Our target was a cupin domain protein from Betaproteobacteria, its residues written here without a prefix: MTRDEFLAALASEGFKEIVTVTREPNQSLDTHAHPFEAKALILAGELSIRAGEAEQRYQPGDVFHLPANESHAERYGPAGVTYLVGRK

We started from this antibody Fv, its heavy (H:) and light (L:) chains each numbered sequentially: VH: QVQLVQSGAEVKKPGSSVKVSCKASGYTINSGSISWVRQAPGQGLEYLGIIFLIADIANYNEKFKGRVTITADKSTSTAYMELSSLRSEDTAVYYCARGPADDETPQGGLDVWGQGTMVTVSS VL: DVVMTQSPLSLPVTLGQPASISCRSSQSLRFDAGTSLLYWFQQRPGQSPRRLIYEASKRDSGVPDRFSGSGSGTDFTLKISRVEAEDVGVYYCMQGLQDPATFGQGTKLEIK

Predicted structure:
Amino acid sequence: MTRDEFLAALASEGFKEIVTVTREPNQSLDTHAHPFEAKALILAGELSIRAGEAEQRYQPGDVFHLPANESHAERYGPAGVTYLVGRK
Amino acid sequence: QVQLVQSGAEVKKPGSSVKVSCKASGYTINSGSISWVRQAPGQGLEYLGIIFLIADIANYNEKFKGRVTITADKSTSTAYMELSSLRSEDTAVYYCARGPADDETPQGGLDVWGQGTMVTVSS
Amino acid sequence: DVVMTQSPLSLPVTLGQPASISCRSSQSLRFDAGTSLLYWFQQRPGQSPRRLIYEASKRDSGVPDRFSGSGSGTDFTLKISRVEAEDVGVYYCMQGLQDPATFGQGTKLEIK
């Protein structure tokens, strides 16, 4: 998915702002949840998300979607990760 | 030829607002981005934020969030930056700059700049 | 915010001699394996900035080949192989990876 396609999708779904997130190489974030829905496009690097027993890997061009209050953990690749995220 | 032409200089009182325009010519602002950057007299450059034109979605430097609003009107090929609650330290030249549609980077690349708009805030 | 540190801040150069400007970032600017999101701008006296270099080393169209950019990660250099009179101005590096984009303090290039 291109950036412009992703932004158009966010707008159609009522997202009004975005932020850019950059995470350092080989770091992780332990299991947590947040009260907002998050939808993000990977621009560079890679991200793995574990929810329950499932783990999904995301690469540039991939989109991840986390419903509000879904517990998950995150791991970042050897080059870190950069992604655009809408939150609502 | 791709150009960004900005509105003229403004003198404002503290506490007021200013809205600067940035008109594109030589290309269509239906995609890509417009960023806003300012430069206080004798000082360096400071990024204010960006609007992605396909979806009218903006991202703001947190330092200015709540005071800055970036918008666009595709029918006139014009982007706008409005800064409210002006203070004397907001005195600066304000620039718009283009991120071309094929630049997929987060901050737009800033390949073409407007001529700048001087905003002076004084009582 | 990512801090961008330029050196030197003032650069007097003899006409026809080389010039070199350093830019360091407080965090890696690596976007992918071959790309760092580091930009160089020139601001001539009384003018708006002009982009010279994007992605650390790519020269924009119309920029003379005496300008070159190099570096990756956190350490970057802009070089002018032979300084000409029209090169007088302030040079800024910018990182475009992290939100918000941030600029170095600028390097004022002057002819001795």

All the structures were modeled, so please take every effect on binding as a prediction rather than a measurement.

The first step was H:F52P, in CDR-H2, where H:Phe52 lay against the target's Arg3, Leu7 and Ile18. Per the model, it probably impaired recognition severely. No reliable binding pose emerged. Proline removed a ring spanning a target helix and strand, and may also have distorted the loop.

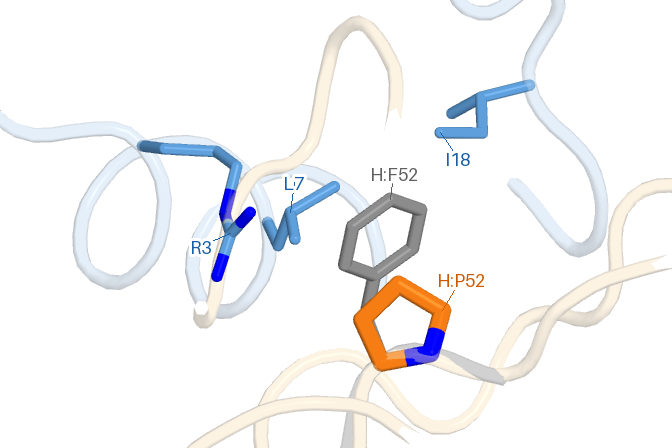
H:F52P overlaid on the earlier pose, with the old side chain gray, the new one orange, and target residues Arg3, Leu7 and Ile18 blue. Throughout, dashed lines are the polar contacts of just the one model drawn; some don't hold up in repeat predictions, and the text doesn't count them.

Two residues along, H:I54R replaced an isoleucine that touched Asp4 and Leu7 on that helix. Here's what it did to this binder: it lowered predicted affinity. The complex became uncertain. Arginine could in principle pair with Asp4, but nonpolar contact with Leu7 presumably mattered more.

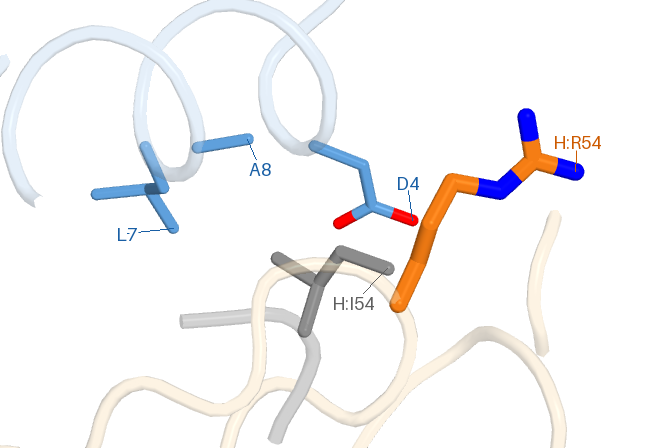
H:I54R with the target's Asp4, Leu7 and Ala8.

Over in CDR-L3, L:Asp99 hydrogen-bonded to the backbone of Thr20. The replacement L:D99L: a far worse binder, by prediction. The model could not place it with confidence. Leucine's side chain cannot make that bond, and it may have been a poor fit beside polar backbone.

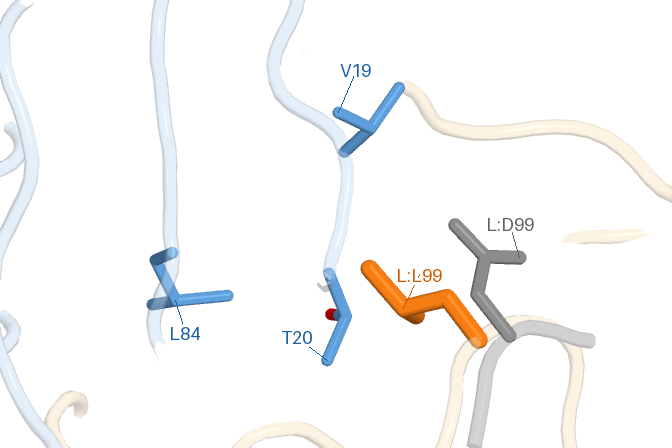
L:D99L on the earlier pose, with the target's Val19, Thr20 and Leu84.

Next came H:E104H in CDR-H3, where the glutamate touched Thr2 and Arg3 and hydrogen-bonded to the latter's backbone. Per the model, recognition probably stayed about the same, and the starting design remained the current lead. Histidine made no lasting contact, and the bond from L:Asp99 to Thr20 disappeared too, suggesting that neither hydrogen bond was essential.

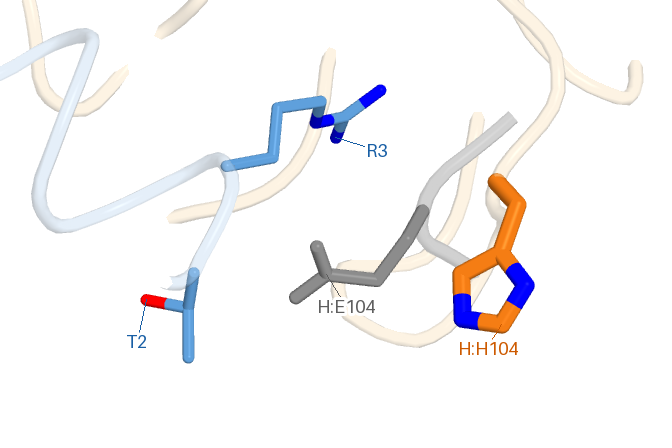
H:E104H with the target's Thr2 and Arg3.

With H:F52M, we returned to the ring resting on Arg3, Leu7 and Ile18. This replacement lowered computed affinity, and no dependable pose was found. Methionine is hydrophobic too, but its flexible chain probably could not stand in for a flat, rigid ring.

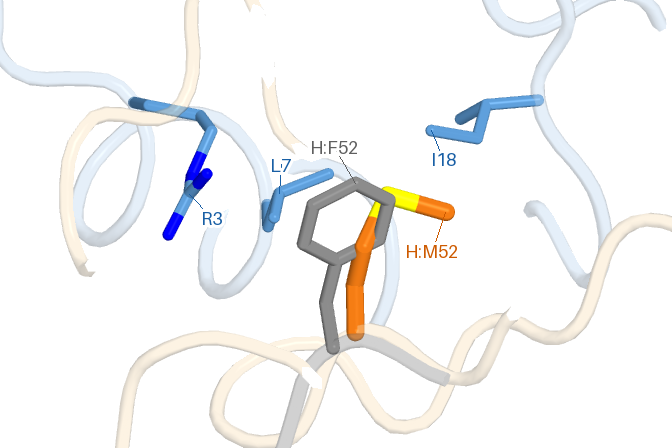
H:F52M on the earlier pose, with the target's Arg3, Leu7 and Ile18.

In CDR-L3, L:Gln98 only grazed Thr22. The replacement L:Q98R: a better binder in the prediction, and now the current lead. Arginine settled against Thr22 and formed a salt bridge with Glu24, in a target loop. Elsewhere, H:Ile54 picked up Ala8, H:Glu104 lost its packing and hydrogen bond with Arg3, and L:Asp99 lost its bond to Thr20. The new charge pair plausibly outweighed those losses.

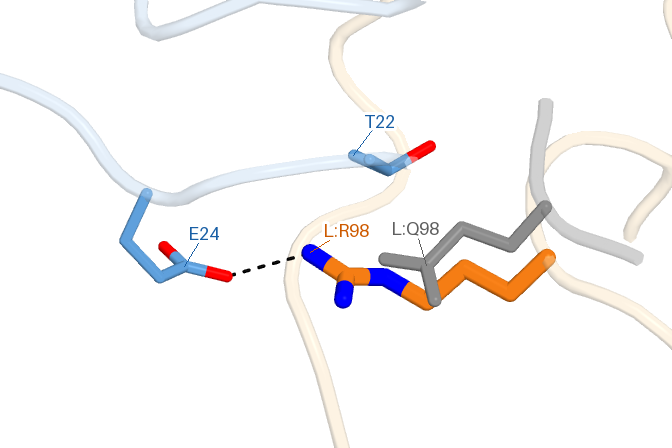
L:Q98R with the target's Thr22 and Glu24.

With L:Arg98 carried forward, H:I54L changed the isoleucine that now touched Asp4, Leu7 and Ala8. According to the model, it probably did great harm to recognition, and there was no trustworthy pose to inspect. Leucine has the same size but branches at a different carbon, so the helix seemed to demand a particular shape.

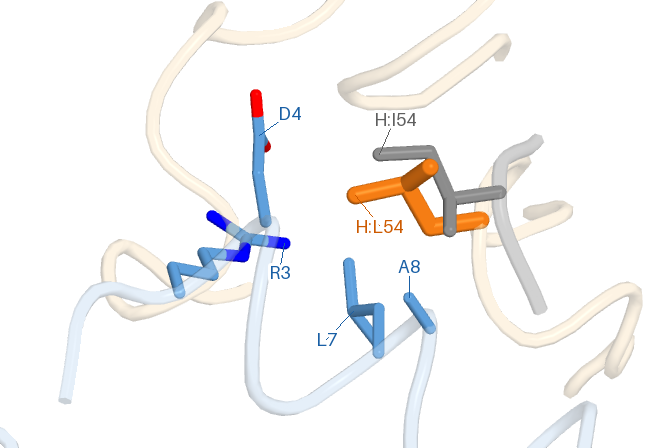
H:I54L on the earlier pose, with the target's Arg3, Asp4, Leu7 and Ala8.

Next door, H:Ala55 sat against Leu7. Here's what H:A55V did: it sharply lowered predicted affinity. Yet valine reached Leu10, Ala11 and Ile18 as well as Leu7. More contact need not mean a better fit, and the added bulk may have crowded a tight spot.

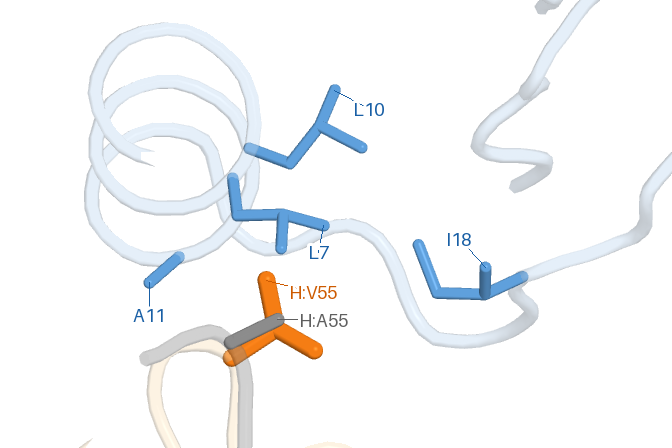
H:A55V with the target's Leu7, Leu10, Ala11 and Ile18.

In the current lead, H:Glu104 only brushed Arg3 and Leu43. The replacement H:E104W: a worse binder, as modeled. Tryptophan did lie against Thr2, Arg3 and Leu43, but that perhaps failed to repay the cost of fitting a large ring and removing a negative charge near Arg3.

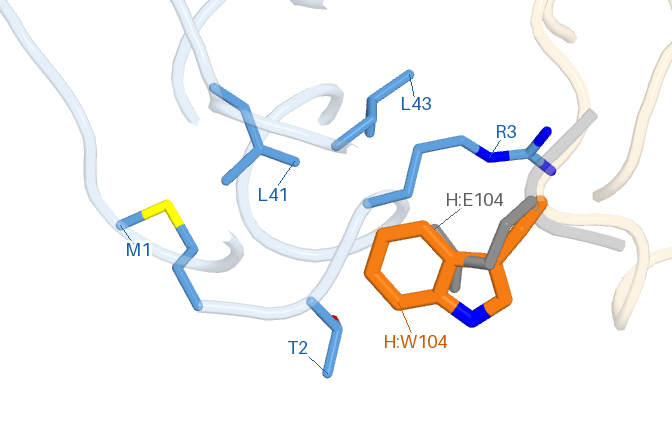
H:E104W with the target's Met1, Thr2, Arg3, Leu41 and Leu43.

The following step, H:L53P, changed a CDR-H2 leucine that had no consistent contact with the target. Per the model, it probably impaired recognition badly, leaving the pose unresolved. Proline restricts the backbone and lacks an amide hydrogen, so it may have displaced the contacting residues on either side.

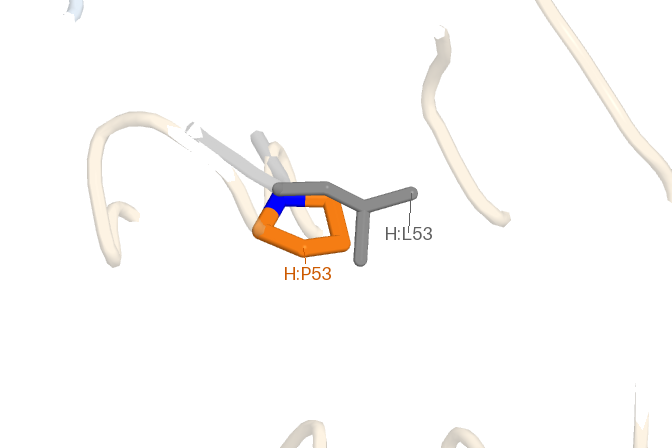
H:L53P on the earlier pose, with no target residue near enough to draw.

Turning to CDR-L1, L:F31E put glutamate in place of a ring that covered Leu43, Ala44 and Thr82. It cut expected affinity steeply, and no convincing complex emerged. The likely trouble was a charge facing a largely nonpolar patch, which offered little to replace the water around it.

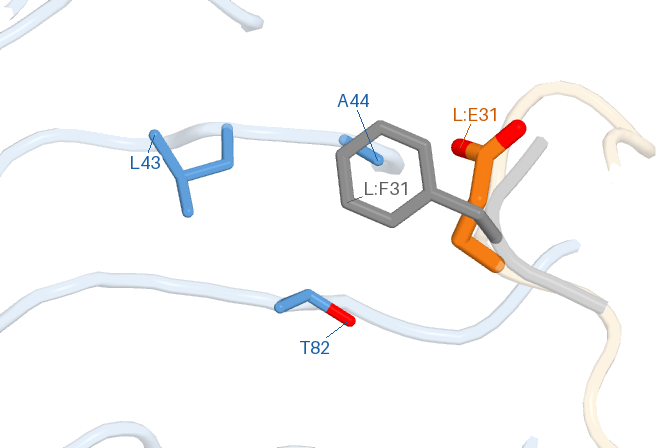
L:F31E on the earlier pose, with the target's Leu43, Ala44 and Thr82.

Then H:E104D shortened the glutamate that skimmed Arg3 and Leu43. The prediction: a worse binder. Aspartate hardly reached Arg3, and H:Ile54 lost Ala8, although H:Ile57 gained Leu10 and H:Pro106 gained Leu43. These mixed shifts gave no clear explanation, but keeping the charge was apparently not enough.

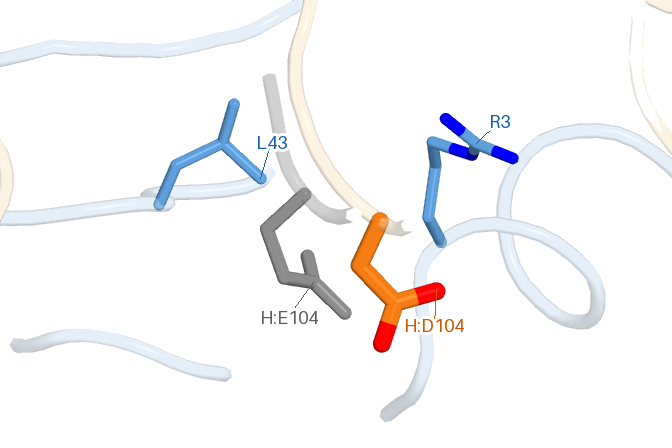
H:E104D with the target's Arg3 and Leu43.

Back in CDR-H2, H:A55F placed a ring where alanine met Leu7. In the model, this probably weakened recognition a great deal. The binder's placement was uncertain, but taken with valine, the result suggested room for only a small side chain against the helix.

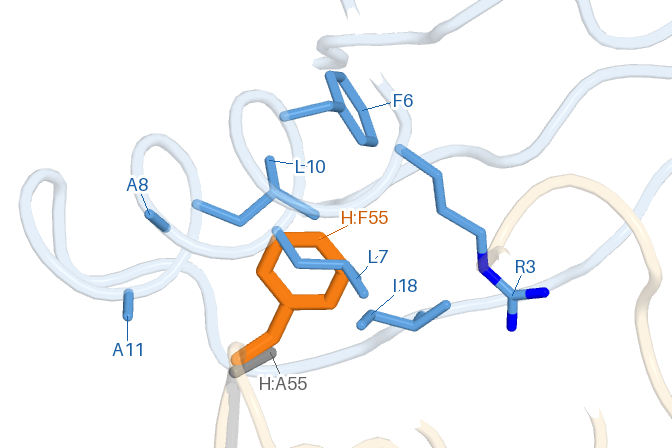
H:A55F on the earlier pose, with target residues including Leu7, Leu10, Ala11 and Ile18.

In the current lead, H:Phe52 rested on Ile18. Here's what H:F52N did: it greatly lowered computed affinity. The model settled on no clear pose. Small, polar asparagine presumably could not cover the hydrophobic surface beneath the ring.

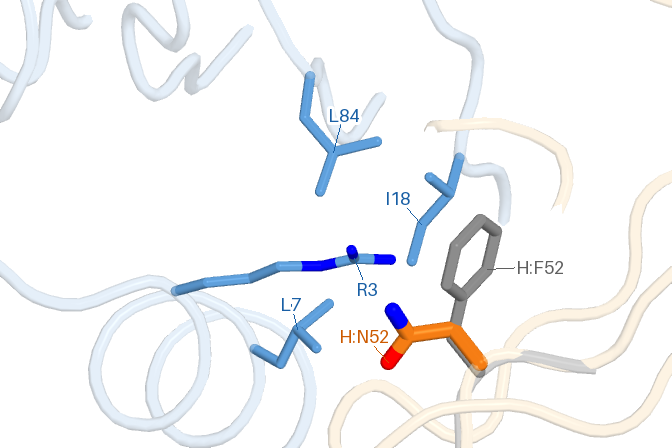
H:F52N on the earlier pose, with the target's Arg3, Leu7, Ile18 and Leu84.

Further along CDR-H2, H:Ile57 lay across Phe15, Lys16, Glu17 and Ile18. The replacement H:I57V: a much worse binder, by prediction. With no reliable pose, the cause remained open, though the single carbon removed may have been needed to reach that stretch of loop and strand.

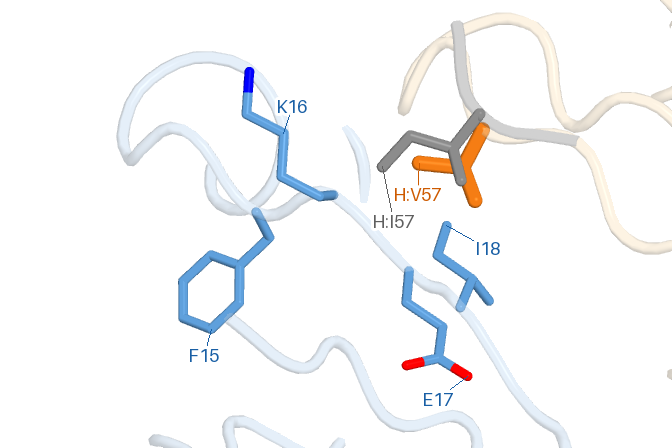
H:I57V on the earlier pose, with the target's Phe15, Lys16, Glu17 and Ile18.

In CDR-H3, H:T105S took a methyl group from a threonine that scarcely met Arg3. Per the model, it probably enhanced recognition greatly, and this variant became the current lead. Serine itself still only grazed Arg3. However, H:Glu104 gained a salt bridge with Arg3, H:Pro106 reached Leu43 and H:Phe52 reached Leu84, while L:Phe31 let go of Thr82. The benefit looked indirect: without the branch, the loop may have seated its other residues better.

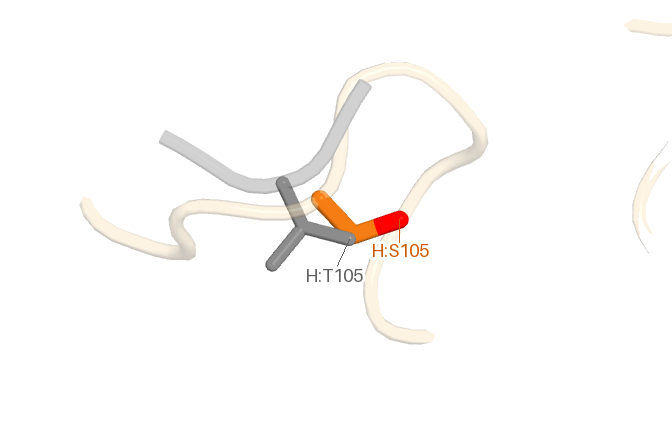
H:T105S, with no target residue near enough to draw.

With H:Ser105 and L:Arg98 both in place, H:F52L replaced the ring that now touched Leu7, Ile18 and Leu84. It lowered predicted affinity by a wide margin. The binder took a different pose, in which leucine kept only Ile18. A hydrophobic side chain without the ring's breadth seemed unable to span the site.

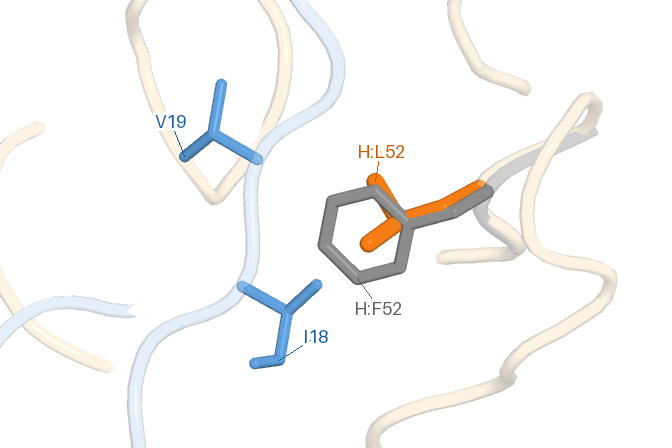
H:F52L, with the earlier binder overlaid on the variant's pose beside the target's Ile18 and Val19.

In CDR-L3, L:Leu97 leaned on Thr22. The replacement L:L97V: a far worse binder, as computed. Valine made only glancing contact with Thr20, Thr22 and Thr82. L:Phe31 regained Thr82, but the salt bridge between H:Glu104 and Arg3 was lost. The shorter side chain probably loosened the fit on the strand, with effects reaching the heavy chain.

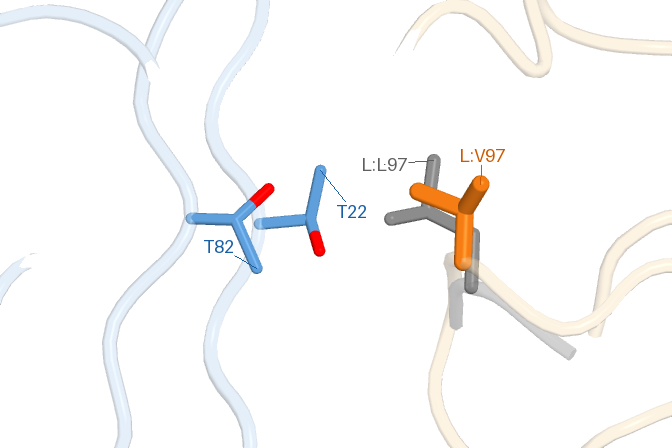
L:L97V with the target's Thr22 and Thr82.

The best design overall therefore carried L:Q98R and H:T105S, and was predicted to bind far better than the start, with a confidently modeled interface: VH: QVQLVQSGAEVKKPGSSVKVSCKASGYTINSGSISWVRQAPGQGLEYLGIIFLIADIANYNEKFKGRVTITADKSTSTAYMELSSLRSEDTAVYYCARGPADDESPQGGLDVWGQGTMVTVSS VL: DVVMTQSPLSLPVTLGQPASISCRSSQSLRFDAGTSLLYWFQQRPGQSPRRLIYEASKRDSGVPDRFSGSGSGTDFTLKISRVEAEDVGVYYCMQGLRDPATFGQGTKLEIK

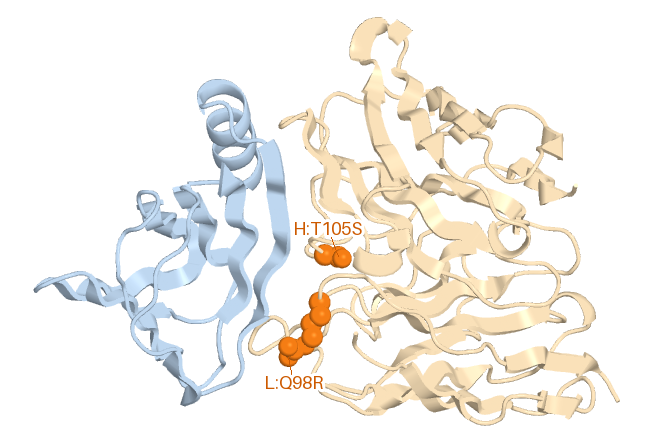
The whole final complex, with the target pale blue, the binder pale orange, and the side chains that differ from the start as orange spheres.

So what did this target want from a binder? The predictions favored a closely fitted, nonpolar CDR-H2. That meant aromatic H:Phe52 over Leu7, Ile18 and Leu84, branched H:Ile54 and small H:Ala55 against the helix, and H:Ile57 along Phe15 to Ile18. In the light chain, they favored the ring of L:Phe31 on Leu43 and Ala44, and the reach of L:Leu97 to Thr22. H:Asn59 and H:Pro106 also made contact, but were never varied.

Around that core, the predictions favored long, complementary charges, with L:Arg98 facing Glu24 and H:Glu104 facing Arg3, the latter apparently helped by a small, unbranched H:Ser105. They argued against proline in CDR-H2, charge on the nonpolar contacts, extra bulk at H:Ala55, leucine in place of L:Asp99, and tryptophan or aspartate in place of H:Glu104. Within the core, even swaps between similar hydrophobic residues were predicted to be costly, so shape appeared to matter as much as chemistry.